# Editing a minibinder against an Armatimonadota FlgM domain protein

The target is the anti-sigma-28 factor FlgM C-terminal domain-containing protein from an Armatimonadota bacterium.

Target sequence: MDNTINPETTNEIGPTGASHQTRQMETDTVTEEREVLIQRAGEANTVGDARKVIDQIYEHKKMYQGDEGVSALDAALARLEGMVG

Starting binder: SLSAEEFTEIMKKRLKDSIKKNPSDAKAFILSLRKEAKKFYKKQGLNVKEATYDLMSELRKVPPAQLQ

Structure prediction before any mutation:
């Protein structure tokens, strides 16, 4: 049985083409995560919920610090921090 | 049949196993699993973005330098 999993043989997908598609899918993932966090920030209605979302936003910014879109979370962060006092 | 929670647990196991076996190729596979999972969550009538966010927690546990 020679075809189940071959982690060392990945010749079918060219590095250039596959890398661009993977980058696009990764960018889409980051964008969707940002949208989720903005929505969670708008739905937070207790100090405890606000703190949880603040932590999630900082985690996201650290994970994707090279993405220009992470600044979109700054307004949400400011609102949450205002709730916490 | 398969609940959203059971499906998510199965998919998290697949993500975890893929990262453990071959972290250099796991990213592309994980992103394809994300696409498959979104179809399932949509059929279930769930908040697809929320459910997908929670599923992807396994990818977020891995340092970015290990994923290619």
């Amino acid at each position: 049985m020679d075809n189940t999993i071959n982690p060392e043989t990945t010749n079918e997908i060219g590095p250039t083409g596959a890398s661009h598609q993977t980058r696009q899918m990764e960018t889409d993932t980051v964008t969707e995560e940002r949208e989720v966090l903005i929505q969670r920030a708008g739905e937070a209605n207790t100090v405890g919920d606000a703190r949880k979302v603040i932590d999630q936003i900082y985690e996201h910014k650290k994970m994707y610090q090279g993405d220009e879109g992470v600044s979109a979370l700054d307004a949400a962060l400011a609102r949450l921090e205002g709730m916490v006092g | 049949s398969l609940s959203a929670e059971e499906f998510t647990e199965i998919m998290k196991k697949r993500l975890k196993d893929s990262i453990k076996k071959n972290p250099s190729d796991a990213k592309a596979f994980i992103l394809s699993l994300r696409k498959e999972a979104k179809k399932f969550y949509k059929k279930q009538g769930l908040n697809v973005k929320e459910a997908t966010y929670d599923l992807m927690s396994e990818l977020r546990k891995v340092p970015p330098a290990q994923l290619q």

All structures and effects described here are predictions, and none rests on a binding measurement.

## Round 1

The edit p.Ala28Lys, in the binder's second helix, is predicted to strengthen binding greatly. Alanine only grazes target Thr22, whereas the longer lysine lies against it, and binder Arg60 gains a hydrogen bond to target Tyr64. Either contact may contribute. This variant becomes the parent for further edits.

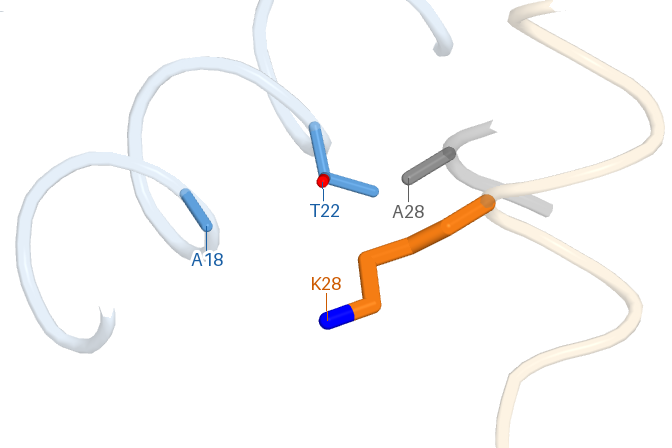
The p.Ala28Lys site near target Ala18 and Thr22, with the old side chain gray, the new one orange and target residues blue. Here and below, any dashes link polar atoms that lie close in one sampled model; the discussion ignores those that don't recur across predictions.

## Round 2

With p.Lys16Arg, computed binding goes down sharply. Neither side chain at this first-helix position holds a target contact, yet the binder shifts, losing Lys28 against target Thr22, Lys49 against target Glu32 and the Arg60 bond to target Tyr64. The contacts do not explain why such a conservative edit moves it. The parent stays.

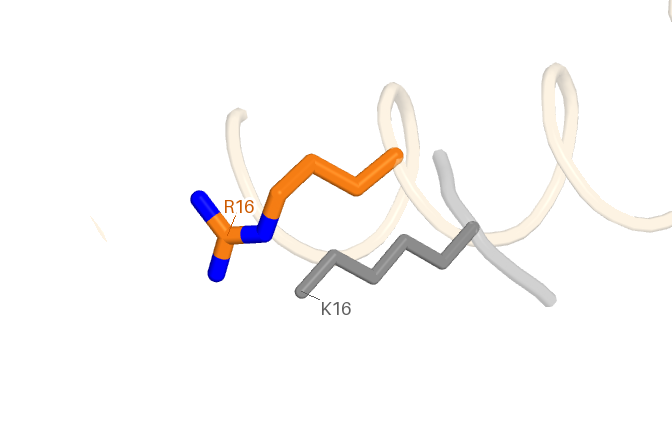
The p.Lys16Arg site, with no target residue near enough to draw.

## Round 3

Combining p.Leu31Phe, p.Glu50Gln and p.Asp54Trp has a strongly negative predicted effect. In the parent's third helix, Glu50 and Asp54 form salt bridges with target Arg40; glutamine offers only a hydrogen bond, and tryptophan no lasting contact. In the second helix, Phe31 keeps leucine's contacts with target Met25 and Glu26 and reaches Thr22, while the binder shifts and its Lys28 leaves that threonine. Lost charge pairing and added bulk are both plausible causes. None is kept.

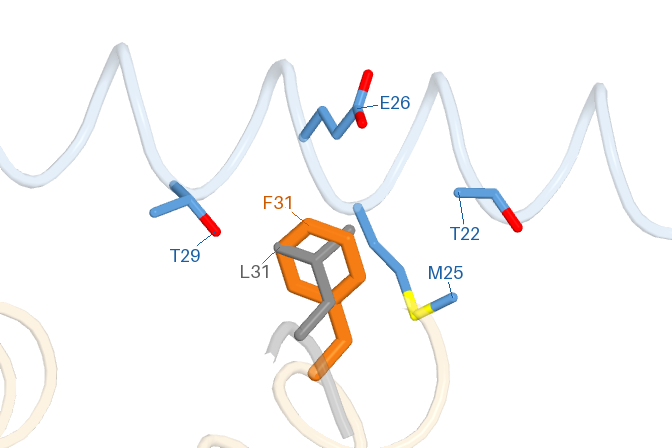
The p.Leu31Phe site with target Thr22, Met25, Glu26 and Thr29.

## Round 4

The edits p.Ile10Val, p.Lys20Arg and p.Asp25Lys leave predicted affinity about level. These first-helix and loop positions engage the target neither before nor after. Binder Lys28 comes away from target Thr22 at no evident cost, suggesting that this contact alone does not account for round 1. The parent is retained.

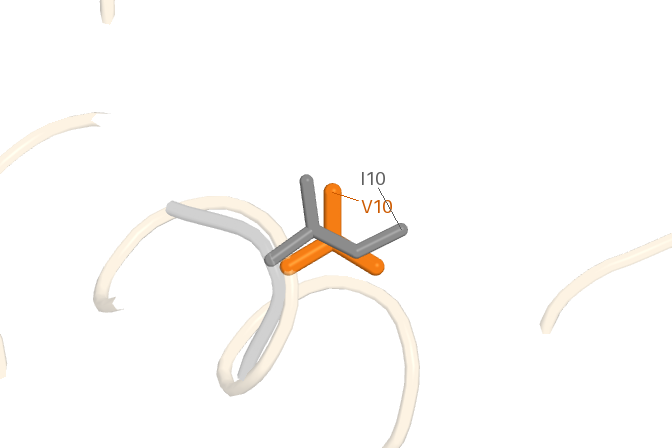
The p.Ile10Val site, with no target residue close by.

## Round 5

A variant with p.Lys43Ser, p.Leu46Met and p.Gln68Asn ranks alongside the parent. These second-helix and loop positions make no stable target contact with either set of side chains. Binder Glu50 settles against target Arg40 while binder Lys28 leaves target Thr22. The edits are not carried forward.

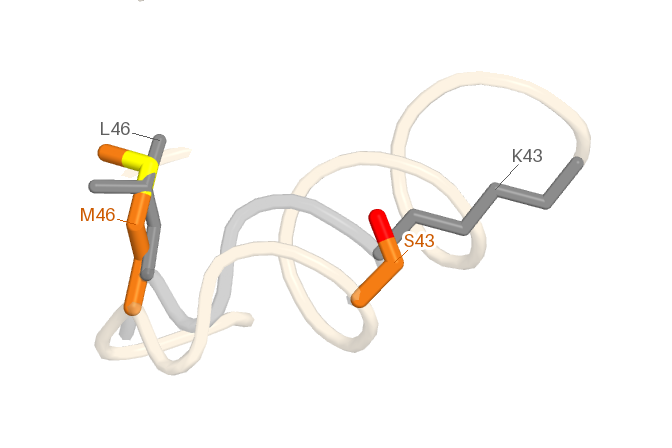
The p.Lys43Ser and p.Leu46Met sites, with no target residue in range.

## Round 6

Under p.Leu31Phe, p.Tyr53Arg and p.Arg60Leu, predicted affinity falls steeply. The binder cannot be placed reliably, so only the old contacts are informative. Its Tyr53, in the third helix, lies across target Glu33, Val36, Leu37 and Arg40, and an arginine there might be repelled by Arg40. Leucine at 60 cannot reproduce arginine's salt bridge to target Glu33 or hydrogen bond to Tyr64. With Leu31 also replaced, the causes are inseparable, and the parent stands.

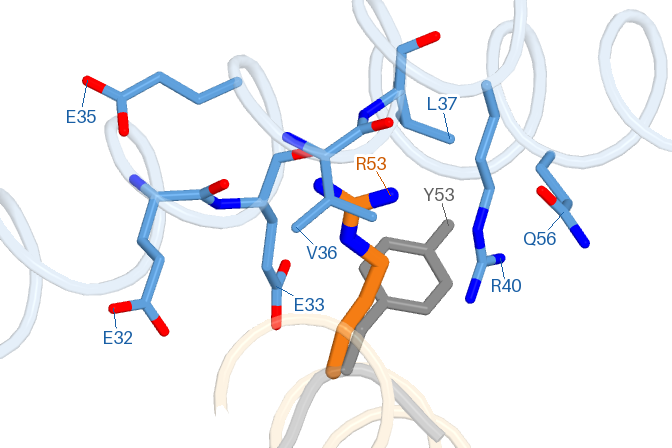
The p.Tyr53Arg edit overlaid on the parent's pose, near target Glu33, Val36, Leu37 and Arg40.

## Round 7

Together, p.Lys20Glu, p.Arg34Lys and p.Lys35Glu rank far lower than the parent. In the second helix, Lys34 preserves arginine's hydrogen bond to target Thr29 and salt bridge to Glu32, but not its close fit against Thr29. Binder Glu35 just brushes target Met25, binder Glu20 has no partner, and binder Lys49 stops resting on target Glu32. Replacing lysines with glutamates may also disfavor approach to this acidic surface. The set is dropped.

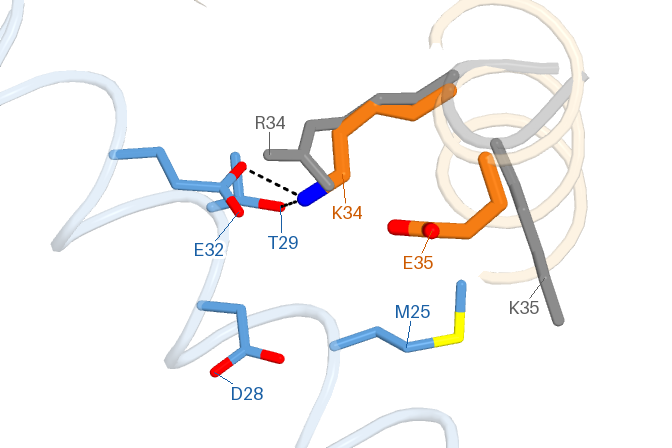
The p.Arg34Lys and p.Lys35Glu sites with target Met25, Asp28, Thr29 and Glu32.

## Round 8

The pair p.Leu31Lys and p.Lys49His is predicted to weaken binding severely. No dependable complex emerges. Lysine puts a charge where leucine covers target Met25 and Glu26, and the mostly neutral histidine is a poor substitute in the salt bridge from binder position 49 to target Glu35. Either could matter, and neither is kept.

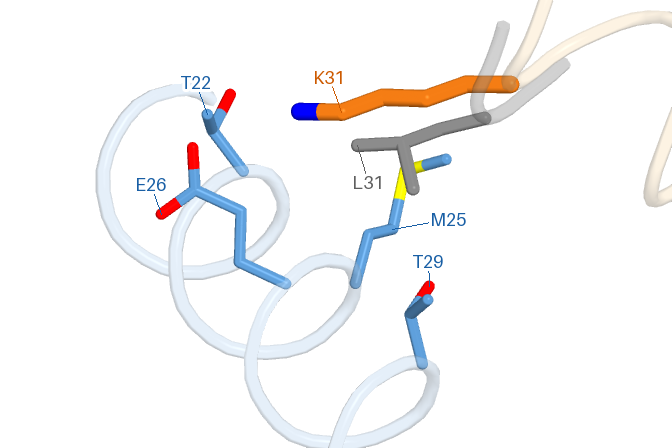
The p.Leu31Lys site with target Thr22, Met25, Glu26 and Thr29.

## Round 9

Computed binding goes down markedly with p.Lys28Tyr, p.Tyr53Leu and p.Arg60Glu. The binder's placement becomes uncertain. Glutamate at 60 would face target Glu33 with a like charge, leucine at 53 offers less surface than tyrosine, and a bulky ring replaces the lysine beside target Thr22. Their separate effects are unknown, and the parent is unchanged.

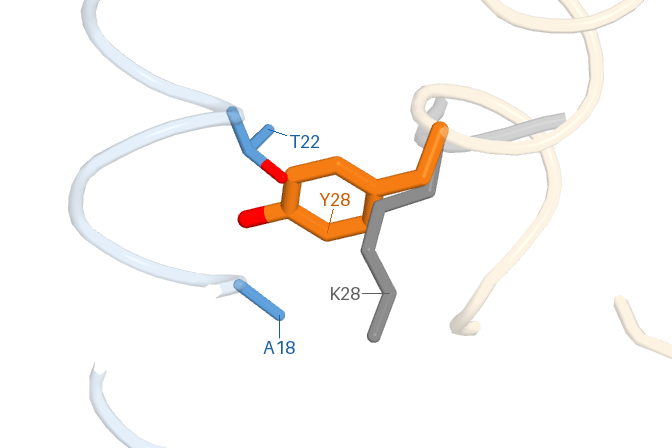
The p.Lys28Tyr edit superimposed on the parent's pose, beside target Ala18 and Thr22.

## Round 10

On its own, p.Leu31His has a large negative predicted effect. Histidine still sits against target Met25 and Glu26, though binder Lys28 loses target Thr22. Touching the same residues is apparently not enough: a flat, polar ring probably suits this spot less well than a branched hydrocarbon. Leu31 remains.

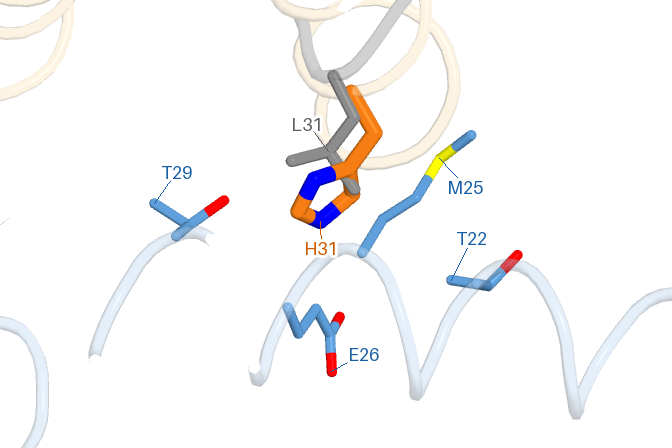
The p.Leu31His site with target Thr22, Met25, Glu26 and Thr29.

## Round 11

With p.Leu31Pro and p.Lys38Leu, the design ranks much lower. It has no trustworthy position on the target. Proline may distort the binder's second helix as well as removing the leucine surface, while leucine at 38 cannot maintain the salt bridge to target Glu32. Both edits are discarded.

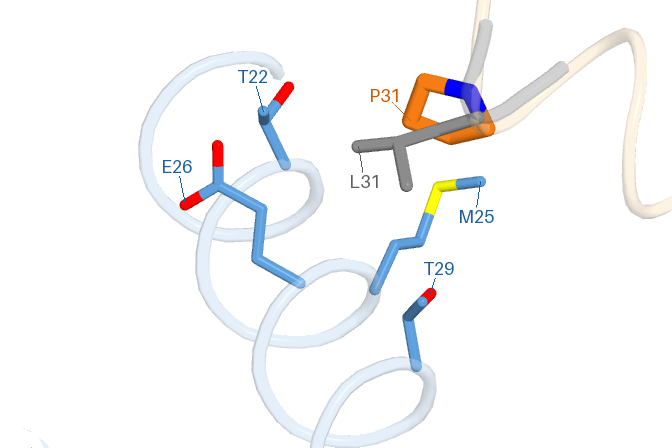
The p.Leu31Pro edit laid over the parent's pose, near target Thr22, Met25, Glu26 and Thr29.

## Round 12

Predicted affinity falls heavily with p.Lys49Tyr, p.Glu50Val and p.Tyr53Phe. The bound arrangement is unresolved. These third-helix edits remove the charges that pair with target Glu35 and Arg40, along with the tyrosine hydroxyl, so the result cannot show whether phenylalanine alone would serve at 53. The parent continues.

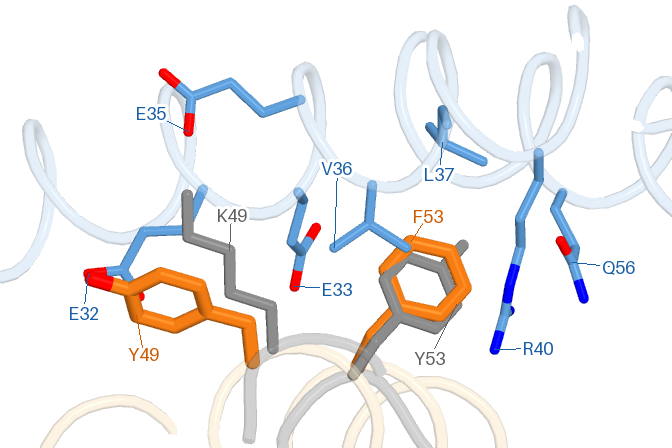
The p.Tyr53Phe and p.Lys49Tyr sites near target Glu32, Glu33, Glu35, Val36, Leu37 and Arg40.

## Round 13

The single edit p.Tyr53Thr is predicted to weaken binding drastically. No reliable pose remains. Threonine is probably too short to span target Glu33, Val36, Leu37 and Arg40 as the aromatic ring does, and it is also less favorable in a helix. Tyr53 is retained.

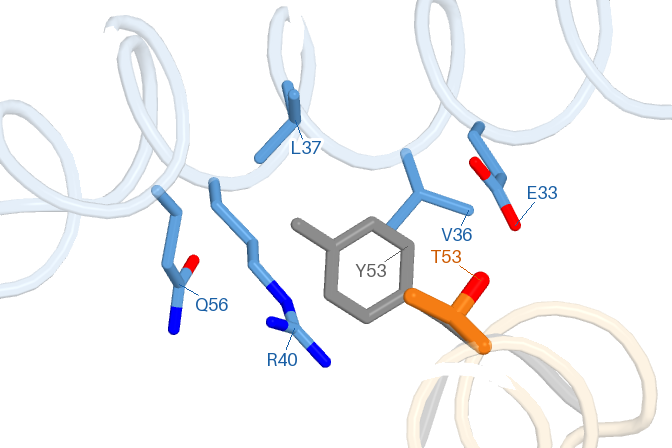
The p.Tyr53Thr edit placed on the parent's pose, with target Glu33, Val36, Leu37, Arg40 and Gln56.

## Round 14

For p.Asp25Lys, p.Ser32Met and p.Gln68Asn, the predicted effect is positive. In the second helix, Ser32 scarcely reaches target Met25, whereas Met32 makes a hydrophobic contact with target Ile5. Binder Arg14 and Ser18 gain hydrogen bonds to the backbone of target Asn3 and Ile5, respectively, while binder Lys28 leaves target Thr22. The edited loop residues have no target partners, making methionine a plausible but unproven source of the gain. All three edits enter the new parent.

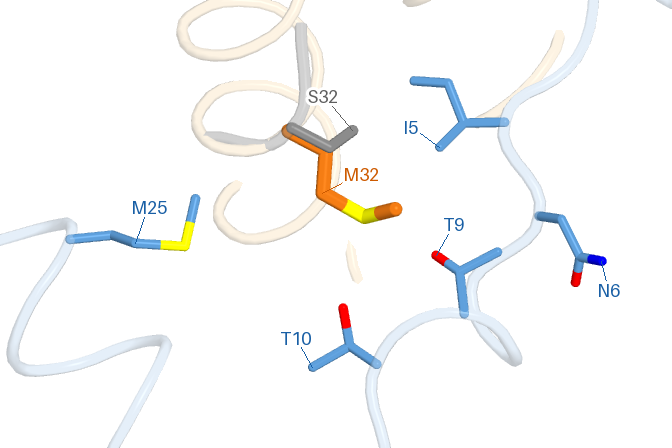
The p.Ser32Met site, with the old binder overlaid on the new pose, near target Ile5, Asn6, Thr9, Thr10 and Met25.

## Round 15

Introducing p.Lys21Ser and p.Leu31Gly sends computed binding far down. Serine gives up the first-helix lysine's contact with target Thr4. Glycine, lacking a side chain, loses target Glu26 and hardly meets Met25, and it may loosen the helix. The binder's backbone-directed bonds to target Asn3 and Ile5 also disappear. The result fits a need for Leu31 without isolating it, and the parent stays.

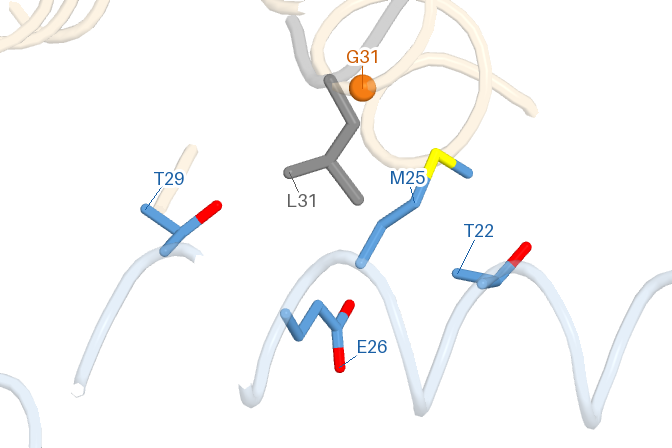
The p.Leu31Gly site with target Thr22, Met25, Glu26 and Thr29.

## Round 16

The edits p.Lys25His, p.Met32Leu and p.Lys49Ser produce little change in predicted affinity. Leucine takes over methionine's contact with target Ile5, and the loop histidine stays clear of the target. Ser49 only skims target Val36, giving up lysine's contact with Glu32 and salt bridge to Glu35, so that bridge appears dispensable in this setting. The edits are not adopted.

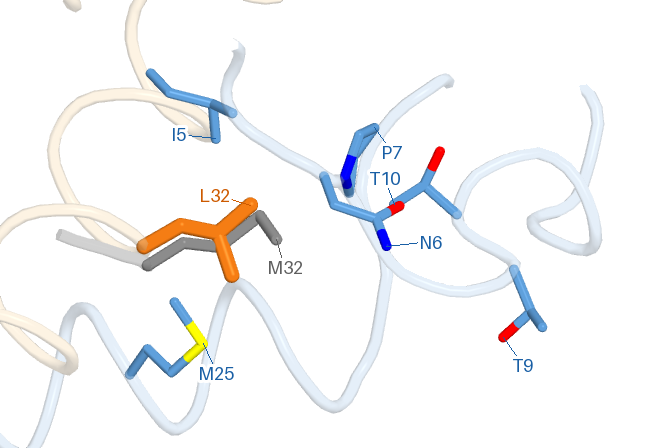
The p.Met32Leu site near target Ile5, Asn6, Pro7, Thr9, Thr10 and Met25.

## Round 17

With p.Phe29Asn, p.Met32Leu and p.Pro64Ile, the rank is essentially unchanged. Asparagine loses the second-helix phenylalanine's contacts with target Ile5 and Pro7, Leu32 meets target Met25 instead of Ile5, and loop position 64 remains unengaged. The binder shifts and releases the backbone of target Asn3 and Ile5, suggesting that this N-terminal grip is optional. The parent is kept.

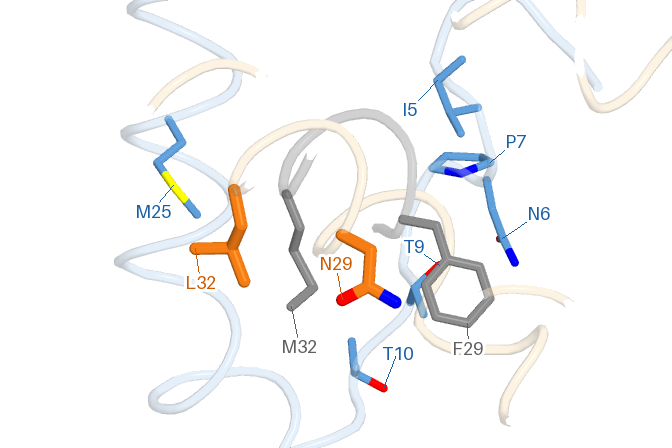
The p.Met32Leu and p.Phe29Asn sites near target Ile5, Pro7 and Met25.

## Round 18

Predicted affinity rises with p.Ile30Met and p.Pro63Met. Neither the second-helix position nor the loop position holds a target contact before or after, and binder Arg14 and Ser18 lose their bonds to target Asn3 and Ile5. The contacts do not account for the gain, although an effect on the binder's own fold is conceivable. Both edits pass into the new parent.

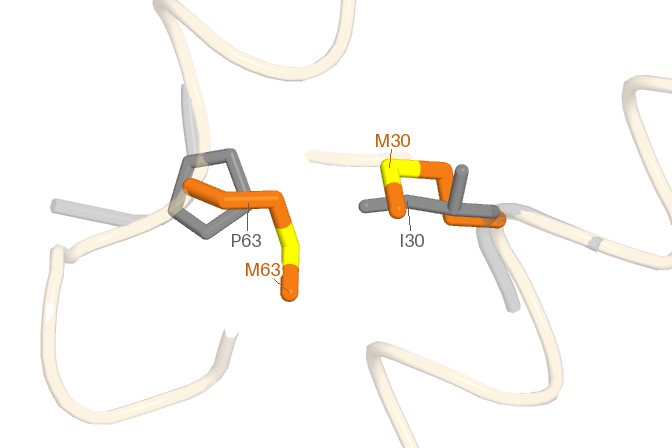
The p.Ile30Met and p.Pro63Met sites, with the old binder overlaid on the new pose and no target residue nearby.

## Round 19

Computed binding holds roughly steady with p.Lys28Glu, p.Lys35Glu and p.Glu50Met. Glu28 rests on target Thr22, which lysine only brushes, while Glu35 loosens the contact with target Met25. Met50 trades the salt bridge to target Arg40 for nonpolar contact with Val36, Gln39 and Arg40, and removes a like charge near target Glu43. Binder Lys49 and Tyr53 slip off target Glu32 and Arg40, respectively. Gains and losses may cancel, and the parent remains.

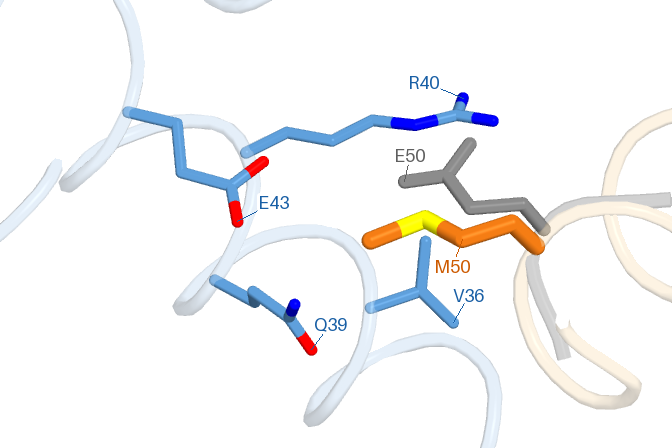
The p.Glu50Met site with target Val36, Gln39, Arg40 and Glu43.

## What the predictions favor

The best design is the round 18 variant, carrying p.Asp25Lys, p.Ala28Lys, p.Ile30Met, p.Ser32Met, p.Pro63Met and p.Gln68Asn. It ranks far higher than the start, and its interface is predicted with confidence.

Final binder: SLSAEEFTEIMKKRLKDSIKKNPSKAKKFMLMLRKEAKKFYKKQGLNVKEATYDLMSELRKVMPAQLN

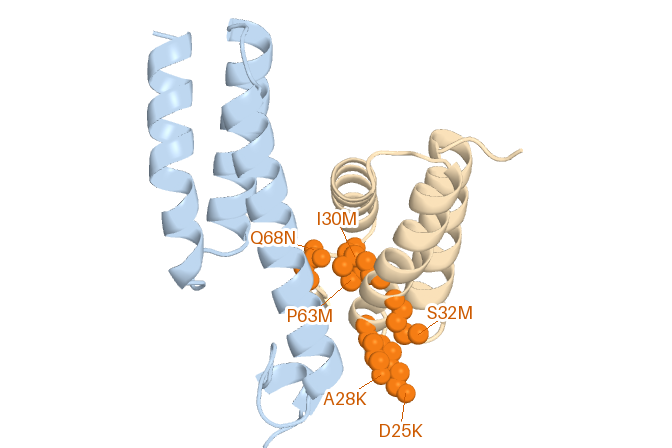
The final complex, with the target pale blue, the binder pale orange and side chains that differ from the start as orange spheres.

The predictions favor two anchors: a medium-sized aliphatic side chain, Leu31, against target Met25 and Glu26, and a large aromatic one, Tyr53, across target Glu33, Val36, Leu37 and Arg40. Every variant replacing either ranks far lower, although only histidine at 31 and threonine at 53 are tested alone.

Around these anchors, the modelled interface pairs opposite charges. Binder Lys27 meets target Glu26, binder Arg34 and Lys38 meet target Glu32, and binder Asp54 meets target Arg40. Binder Arg60 bridges to target Glu33 while also engaging Met63 and Tyr64. The evidence for these pairs comes from structures and combined edits. Binder positions 49 and 50 seem more flexible, tolerating serine and methionine in the combinations tried.

Lysine is favored over alanine at binder position 28, and the sets introducing methionine at 30, 32 and 63 help, although none of these residues holds a firm target contact in the final model. The predictions argue against polar, tiny or helix-breaking residues at 31, a short side chain at 53, and removing several salt bridges at once. They also disfavor arginine at 16, even though that position lies outside the interface.